# A nanobody against the Calx-beta domain of ADGRV1

A phenylalanine on a short helix stands out at this site on the Calx-beta domain of human adhesion G-protein coupled receptor V1. Around it lie strands and loops bearing hydrophobic and acidic side chains.

Target sequence: QLIIIANDDAFGTLQLSAPIVRVAENHVGPIINVTRTGGAFADVSVKFKAVPITAIAGEDYSIASSDVVLLEGETSKAVPIYVINDIYPELEESFLVQLM

Starting nanobody: QVQLVESGGGLVQAGGSLRLSCAASGRTISTYNVGWFRQAPGKEREFVAAISGSRGSTYYADSVKGRFTISRDNAKNTVYLQMNSLKPEDTAVYYCAAGPLLRLSTNIEDYFDYWGQGTQVTVSS

Folding the sequences together gives this model.
């Protein structure tokens, strides 16, 4: 979800790199990023939530924090969601990420 | 935990100057982001100027650039807004806001942890 400061964009605009996240059991690395455009003044945070579609929180993915923090000058940061490995044959699971 | 008190507002003629103060108590705000905002009657609150806690970088709205200066005096736990070449359109209630980390959202009141009560600035023709 887009977040904008009215009239002046010193703080920047935050957006997700994708709205739906698909997880596979062998995925490595970040799943989704928040990007910051239009300015990078000050350290900022934004809250996010994960809404299950077929993936289950605590079984298919875990969330380390409900906030993403970008330091002054940073233009991209990984959302702290991580894939949970399991021992069953893989079915691709999905969930929605929203900025609040 | 932190209280912010603005002072220095008042009535001034166009072309004049005022210095607003945002004095903090409760905790030191030397590493906090501090912003000044203003709200004229019938308008939404708008950004004026900010100083970052991390680098001390300053940023100004286009409408005040070159006329207003934000500064920090850590010894007094106070942030100032020097307003020069004032115009009638600068008339508003001015608010200071502070916090260690800006929480961006659709609601500007969430950005900062602490807000002052505001001080009236009136610029006459």
């Amino acid at each position: 979800q887009l977040i904008i400061i009215a009239n002046d964009d010193a703080f920047g605009t935050l957006q997700l790199s994708a709205p739906i996240v698909r997880v596979a059991e062998n995925h490595v690395g970040p799943i989704i990023n928040v990007t910051r455009t239009g300015g990078a003044f000050a350290d900022v945070s934004v809250k996010f939530k994960a809404v299950p579609i077929t993936a289950i929180a605590g079984e298919d993915y875990s969330i380390a924090s409900s906030d993403v923090v970008l330091l002054e000058g940073e233009t991209s940061k990984a959302v702290p969601i991580y894939v949970i490995n399991d021992i069953y044959p893989e079915l691709e699971e999905s969930f929605l990420v929203q900025l609040m | 935990q932190v209280q912010l008190v603005e002072s220095g507002g008042g009535l001034v003629q166009a072309g004049g100057s005022l210095r607003l103060s945002c004095a903090a108590s409760g905790r030191t705000i030397s590493t906090y982001n501090v912003g000044w905002f203003r709200q004229a009657p019938g308008k939404e609150r708008e950004f004026v100027a900010a100083i970052s806690g991390s680098r001390g970088s300053t940023y100004y709205a286009d409408s005040v650039k070159g006329r207003f200066t934000i500064s920090r005096d850590n010894a007094k736990n106070t942030v100032y807004l020097q307003m020069n070449s004032l115009k009638p359109e600068d008339t508003a209630v001015y608010y200071c806001a502070a916090g260690p980390l800006l929480r961006l959202s659709t609601n500007i009141e969430d950005y900062f942890d602490y807000w002052g009560q505001g001080t009236q600035v009136t610029v006459s023709s």

All structures and binding effects here are computed predictions, not measurements. Residues are numbered sequentially along each chain, without an antibody numbering scheme. Every mutation is in the binder, and each candidate is built from and compared with the running best, initially the starting nanobody.

## Candidate 1

Is Leu102Val likely to make the binder stickier toward the target?

Result: Yes, it is predicted to be stickier. In the binder's CDR3, Leu102 rests against target Phe11, Ala42 and Val44, while its backbone hydrogen-bonds to target Asp43 and Ser45. Valine gives up only the Ala42 contact. Its branched shape favors an extended backbone, which may suit this strand-like pairing. This becomes the running best.

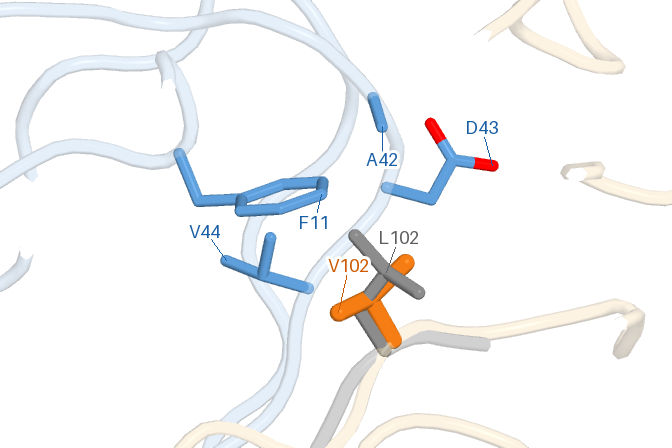
Leu102Val beside target Phe11, Ala42, Asp43 and Val44, with the old side chain gray, the new one orange and target residues blue. In every panel, a dashed line is a polar contact in that particular model; the discussion ignores those that don't recur across predictions.

## Candidate 2

Are Ser57Asp, Val102Ile and Arg103Ser bad news for binding?

Result: Yes, predicted binding suffers badly, and no reliable complex emerges. Binder Ser57, in CDR2, hydrogen-bonds to target Glu72, which could repel an aspartate. The extra bulk at 102 or the lost charge at 103 could also contribute.

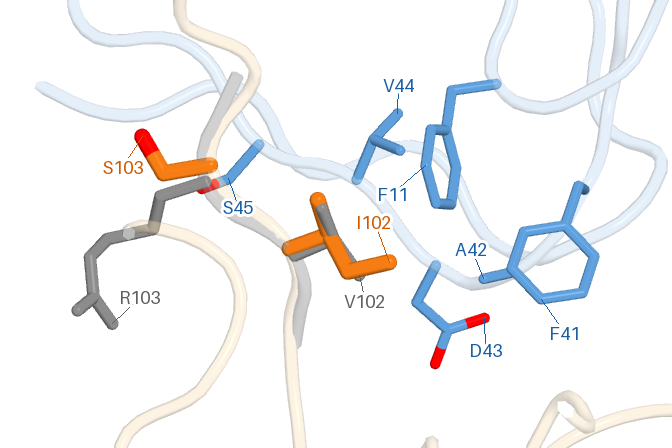
Val102Ile and Arg103Ser near target Phe11 and the stretch from Phe41 to Ser45.

## Candidate 3

Consider Tyr59Asn, Tyr111Arg and Phe112Lys. Do they raise, lower or preserve binding?

Result: They lower predicted binding sharply, leaving the placement uncertain. In the running best, binder Tyr59 lies against target Asp9, Ala10 and Phe41, Tyr111 meets target Phe11, and Phe112 grazes it. Replacing three rings with polar groups probably strips cover from the target's phenylalanines.

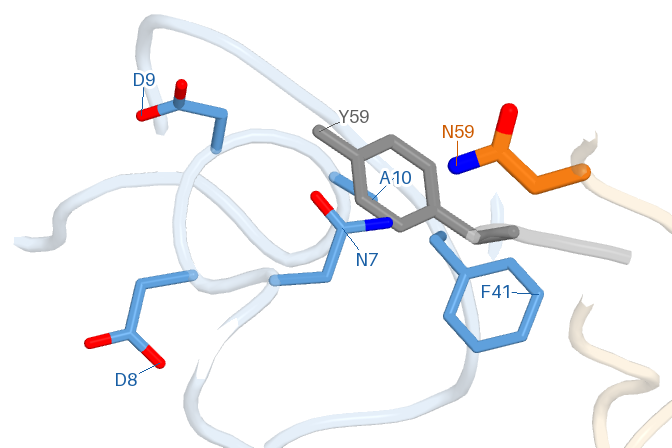
Tyr59Asn near target Asn7, Asp8, Asp9, Ala10 and Phe41.

## Candidate 4

Are Ser52Arg and Leu101Lys harmful or helpful?

Result: Very harmful, in a prediction that yields no dependable binding arrangement. Binder Ser52 fits against target Phe41 and Ala42 and hydrogen-bonds to Glu72, while binder Leu101 covers target Asp43, Val44, Ser45 and Val69. Despite the nearby acids, long charged chains may fit these close quarters poorly.

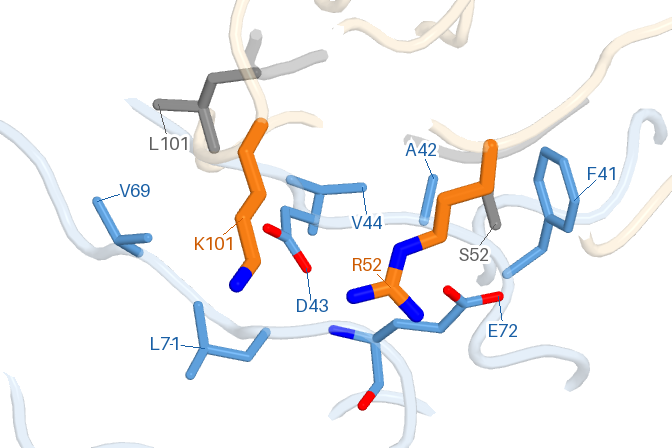
Ser52Arg and Leu101Lys laid onto the earlier design's pose, near target Phe41, Asp43, Val69 and Glu72.

## Candidate 5

Are Val102Leu and Ile108Pro likely to make the binder stickier?

Result: No, it is predicted to be less sticky. Leucine keeps valine's contacts, and neither residue at binder position 108 steadily touches the target. The binder shifts, and its Ser57 meets target Phe41. The loss agrees with the earlier preference for valine, though proline's share is unknown.

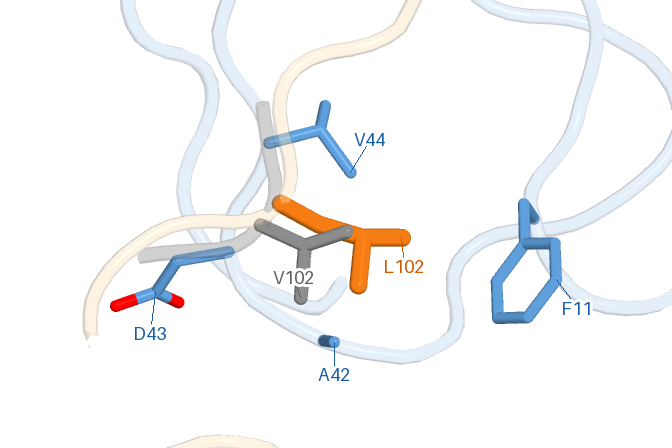
Val102Leu beside target Phe11, Ala42, Asp43 and Val44.

## Candidate 6

Do Leu101Lys and Arg103Thr spell bad news for binding?

Result: Yes, modelled binding suffers greatly, with no trustworthy fit. Lysine again replaces the leucine covering target Val44 and Val69, a poor chemical match for these nonpolar residues. Binder Arg103 only brushes target Ser45, but its loss cannot be excluded as a cause.

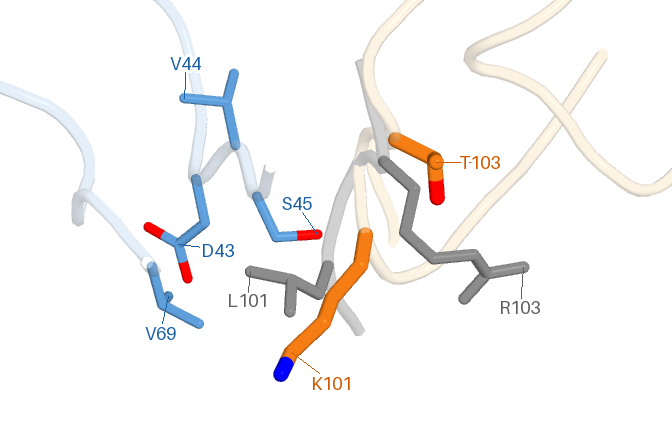
Leu101Lys and Arg103Thr near target Asp43, Val44, Ser45 and Val69.

## Candidate 7

Consider Ile51Arg, Leu104Ala and Tyr111His. Does binding rise, fall or hold?

Result: Predicted binding falls steeply, and the complex cannot be placed with confidence. Binder Leu104 nestles among target Phe11, Leu14 and Val44, a hydrophobic patch that alanine probably underfills. Histidine also shrinks the binder ring facing target Phe11, and arginine adds charge at a position that only skims target Phe41.

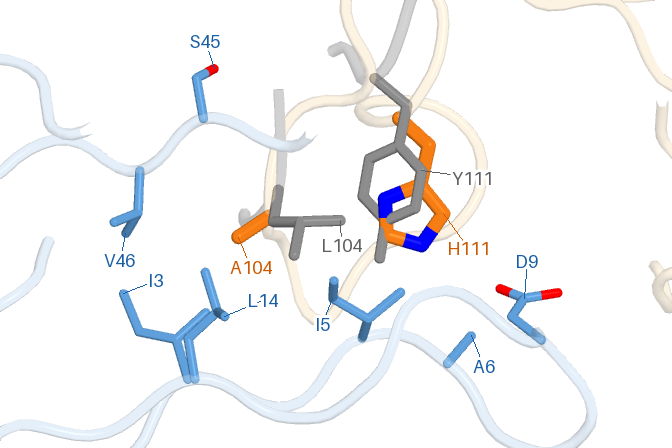
Leu104Ala and Tyr111His near target Ile5, Asp9, Leu14, Ser45 and Val46.

## Candidate 8

Is the pair Leu101Ile and Ile108Pro harmful or helpful?

Result: Helpful, according to the prediction. Binder Ile101 retains leucine's contacts with target Asp43, Val44, Ser45 and Val69, and Pro108 makes no steady contact, so the contacts do not explain the gain. Branching at 101 or a stiffer CDR3 might. Both mutations enter the running best.

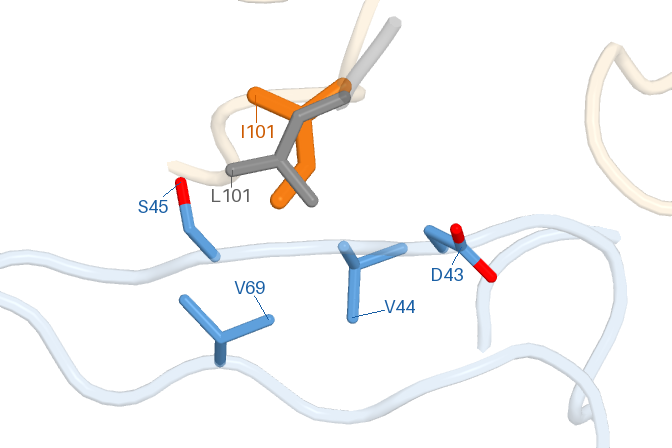
Leu101Ile against target Asp43, Val44, Ser45 and Val69.

## Candidate 9

Is Val102Leu alone likely to make the binder stickier now?

Result: No, it is predicted to be far less sticky. Binder Val102 now leans only on target Phe11, alongside its backbone bonds. Leucine keeps these and also reaches target Phe41, Ala42 and Val44. More contact is not necessarily a better fit, and this single mutation confirms the modelled preference for valine.

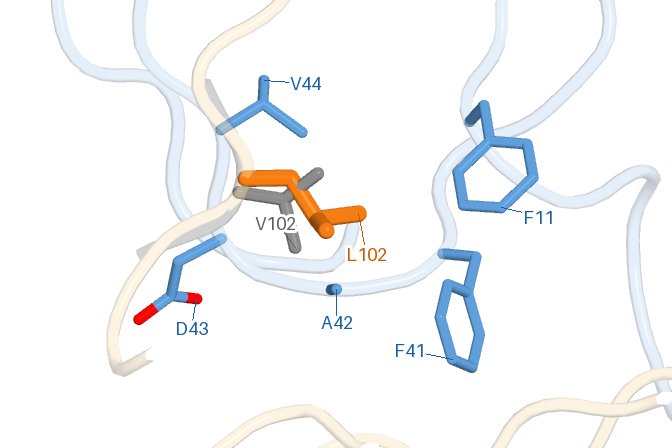
Val102Leu among target Phe11, Phe41, Ala42, Asp43 and Val44.

## Candidate 10

Are Thr58Tyr, Arg103Tyr and Leu104Asn bad news?

Result: Yes, predicted binding drops heavily. Binder Asn104 keeps the backbone bond to target Ser45 and the contact with Leu14, but trades Phe11 and Val44 for Val46. A polar amide plausibly suits this greasy patch poorly. Binder Tyr103 settles against target Ser45, while position 58 still only grazes target Phe41.

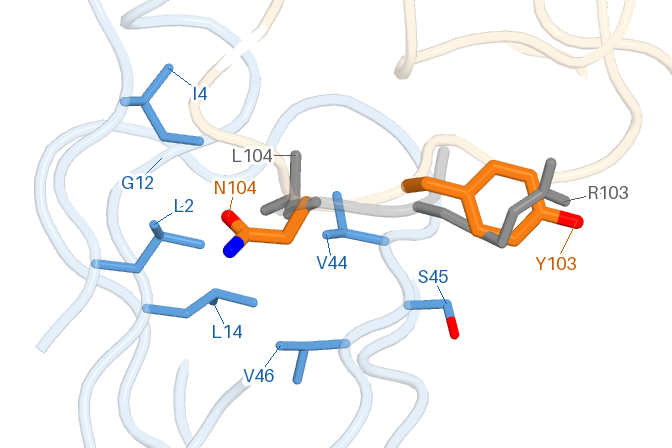
Leu104Asn and Arg103Tyr near target Leu14, Val44, Ser45 and Val46.

## Candidate 11

Consider Tyr59Phe, Leu104Phe and Pro108Met. Do they raise, lower or preserve binding?

Result: They lower computed binding markedly, and no convincing complex forms. Phenylalanine may be too bulky for leucine's niche among target Phe11, Leu14 and Val44. However, the binder also loses a hydroxyl beside target Ala10 and Phe41, and proline's rigidity in CDR3.

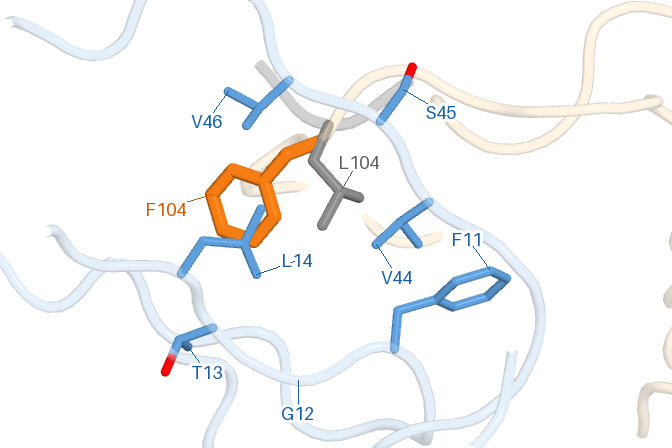
Leu104Phe near target Phe11, Leu14, Val44 and Val46.

## Candidate 12

Are Tyr59Val and Ile101Ser harmful or helpful?

Result: They are predicted to be very harmful. Binder Val59 still reaches target Ala10 and Phe41, but Ser101 loses all of isoleucine's steady contacts, probably because it is small and polar. Binder Tyr111 also leaves target Phe11, while framework Arg45 gains contact with target Ile3.

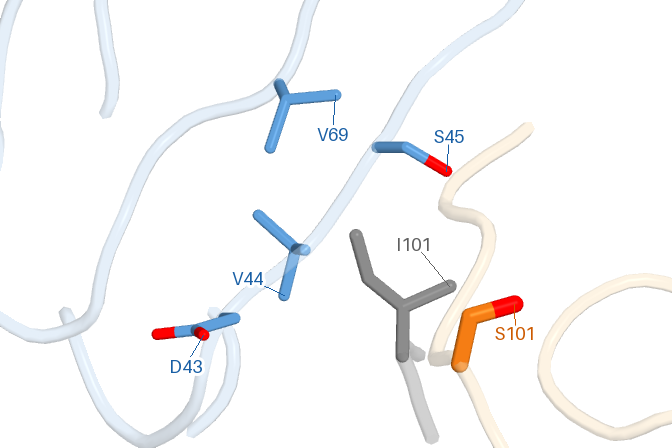
Ile101Ser beside target Asp43, Val44, Ser45 and Val69.

## Candidate 13

Is Arg103Glu likely to make the binder stickier?

Result: No, it is expected to be much less sticky. Like arginine, glutamate only brushes target Ser45, and it approaches target Lys47 without forming a salt bridge. Neighboring binder Leu104 loses target Phe11. The sparse contacts at 103 explain little, though arginine may support the loop or complement this acidic target.

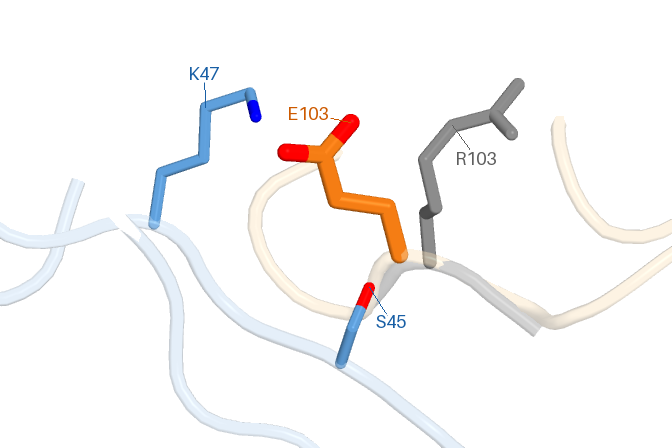
Arg103Glu near target Ser45 and Lys47.

## Candidate 14

Are Val102Leu, Arg103Ile and Ser105Pro bad news for binding?

Result: Yes, predicted binding deteriorates severely, with no settled arrangement. The binder loses both its favored valine and Arg103. Proline may also distort the loop where binder Ser105 lightly touches target Ile5 and Met100.

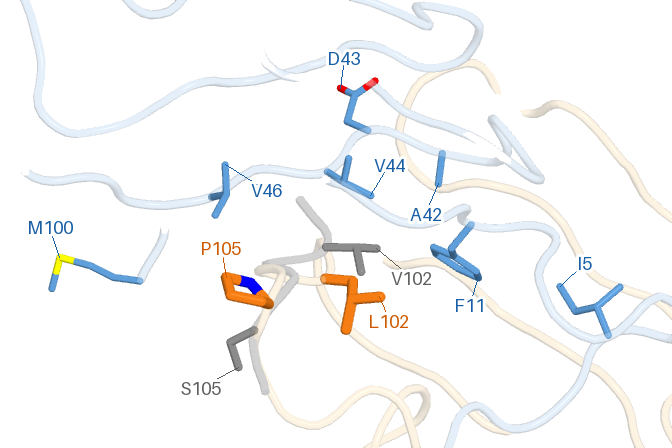
Val102Leu and Ser105Pro near target Ile5, Phe11, Val44 and Met100.

## Candidate 15

Consider Ser57Pro. Does it raise, lower or preserve binding?

Result: It lowers predicted binding. Proline cannot donate serine's hydrogen bond to target Glu72, and only grazes that residue and Phe41. Binder Arg55 also loses its hold on Glu72, and Ser52 parts from target Ala42, suggesting a wider disturbance of CDR2.

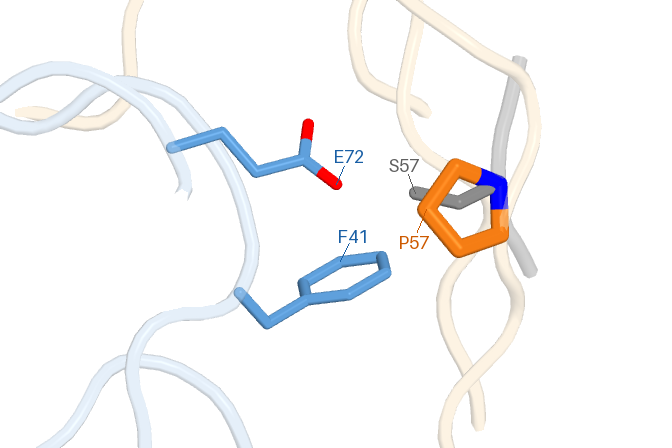
Ser57Pro beside target Phe41 and Glu72.

## Candidate 16

Are Ser52Thr, Arg103Asn and Tyr111Phe harmful or helpful?

Result: Strongly harmful in the model, which finds no reliable fit. Threonine may crowd the spot where binder Ser52 meets target Phe41, Ala42 and Glu72. Binder Tyr111, now against target Ile5, Asn7 and Phe11, loses its hydroxyl. Losing Arg103 could also account for much of the damage.

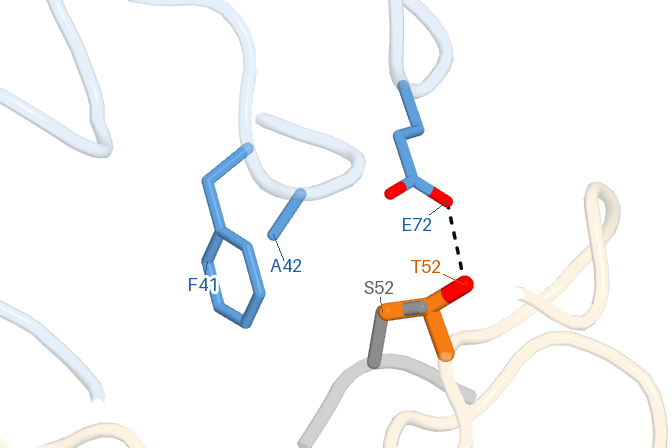
Ser52Thr near target Phe41, Ala42 and Glu72.

## Candidate 17

Are Gly99Glu, Val102Leu and Tyr111Ala likely to make the binder stickier?

Result: No, it is predicted to be far less sticky. Binder Ala111 loses tyrosine's contacts with target Ile5, Asn7 and Phe11. Leu102 matches valine's contacts but is already known to fare poorly, and binder position 99 makes no steady contact either way. The ring's individual worth remains uncertain.

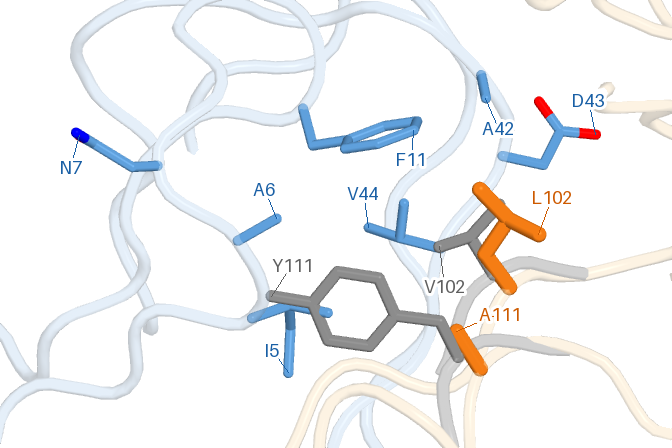
Val102Leu and Tyr111Ala near target Ile5, Asn7, Phe11 and Val44.

## Candidate 18

Are Ser54Arg, Arg55Tyr and Ser105Gly bad news for binding?

Result: No, good news: predicted binding rises. At binder position 54, serine's hydrogen bond to target Glu72 gives way to an arginine that lies along target Leu71 and forms a salt bridge with Asp43. Binder Tyr55 rests on Glu72 without arginine's bond to its backbone.

Binder Gly105 only skims target Met100, but neighboring Thr106 gains a backbone hydrogen bond to it, perhaps through added flexibility. The credit cannot yet be divided, and all three mutations join the running best.

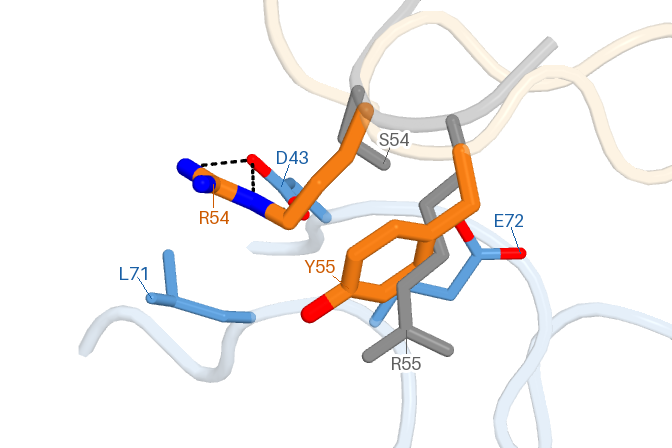
Ser54Arg and Arg55Tyr beside target Asp43, Leu71 and Glu72.

## Candidate 19

Consider Arg54Gln. Does it raise, lower or preserve binding?

Result: It lowers modelled binding. Neutral glutamine loses the salt bridge and the contact with target Leu71, keeping only a faint touch on Asp43. Binder Pro108 and Trp115 also leave target Ile5. This single mutation suggests that arginine's charge and reach are useful here.

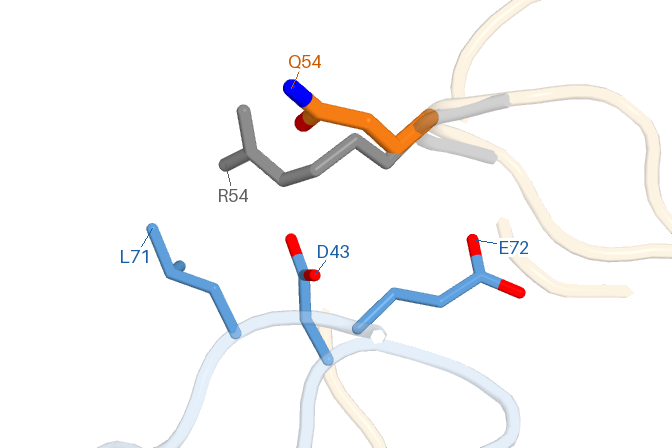
Arg54Gln near target Asp43, Leu71 and Glu72.

## What this target wants

Candidate 18 is the overall best, predicted to bind far better than the start through a confidently modelled interface. It carries Ser54Arg, Arg55Tyr, Leu101Ile, Leu102Val, Ser105Gly and Ile108Pro.

Final nanobody: QVQLVESGGGLVQAGGSLRLSCAASGRTISTYNVGWFRQAPGKEREFVAAISGRYGSTYYADSVKGRFTISRDNAKNTVYLQMNSLKPEDTAVYYCAAGPIVRLGTNPEDYFDYWGQGTQVTVSS

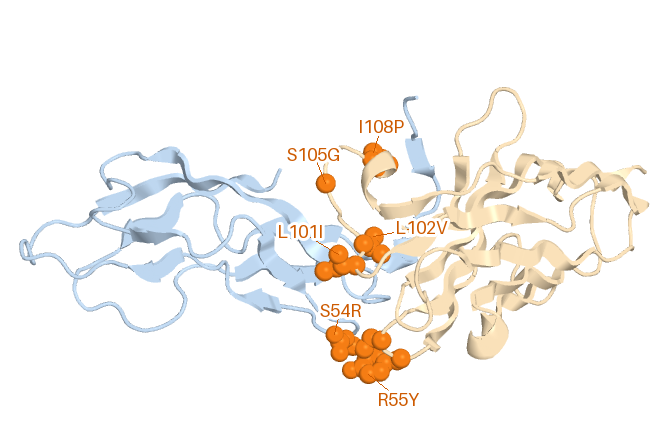
The final complex, with the target pale blue, the binder pale orange and side chains that differ from the start as orange spheres.

The predictions favor a CDR3 that pairs its backbone with target Asp43 and Ser45 and presents well-sized aliphatic side chains. These are Ile101 over target Val44 and Val69, Val102 against target Phe11, and Leu104 among target Phe11, Leu14 and Val44. They also favor keeping binder Arg103, despite its sparse contacts.

In CDR2, the predictions favor Arg54 opposite target Asp43, a small hydrogen-bonding Ser52 beside target Glu72, and Ser57 and Tyr59 against target Phe41. The final model also engages target Ile3 through Asp8, using binder framework residues such as Phe37, Arg45 and Trp115 together with Pro108 and Tyr111, although the framework positions are untested.

The clearest things to avoid in the binder are leucine at 102, glutamate at 103, proline at 57 and glutamine at 54, each unfavorable on its own. Combined mutations suggest, less firmly, avoiding polar residues at 101, larger ones at 52, a change of size or polarity at 104, and the loss of tyrosine at 59 or 111.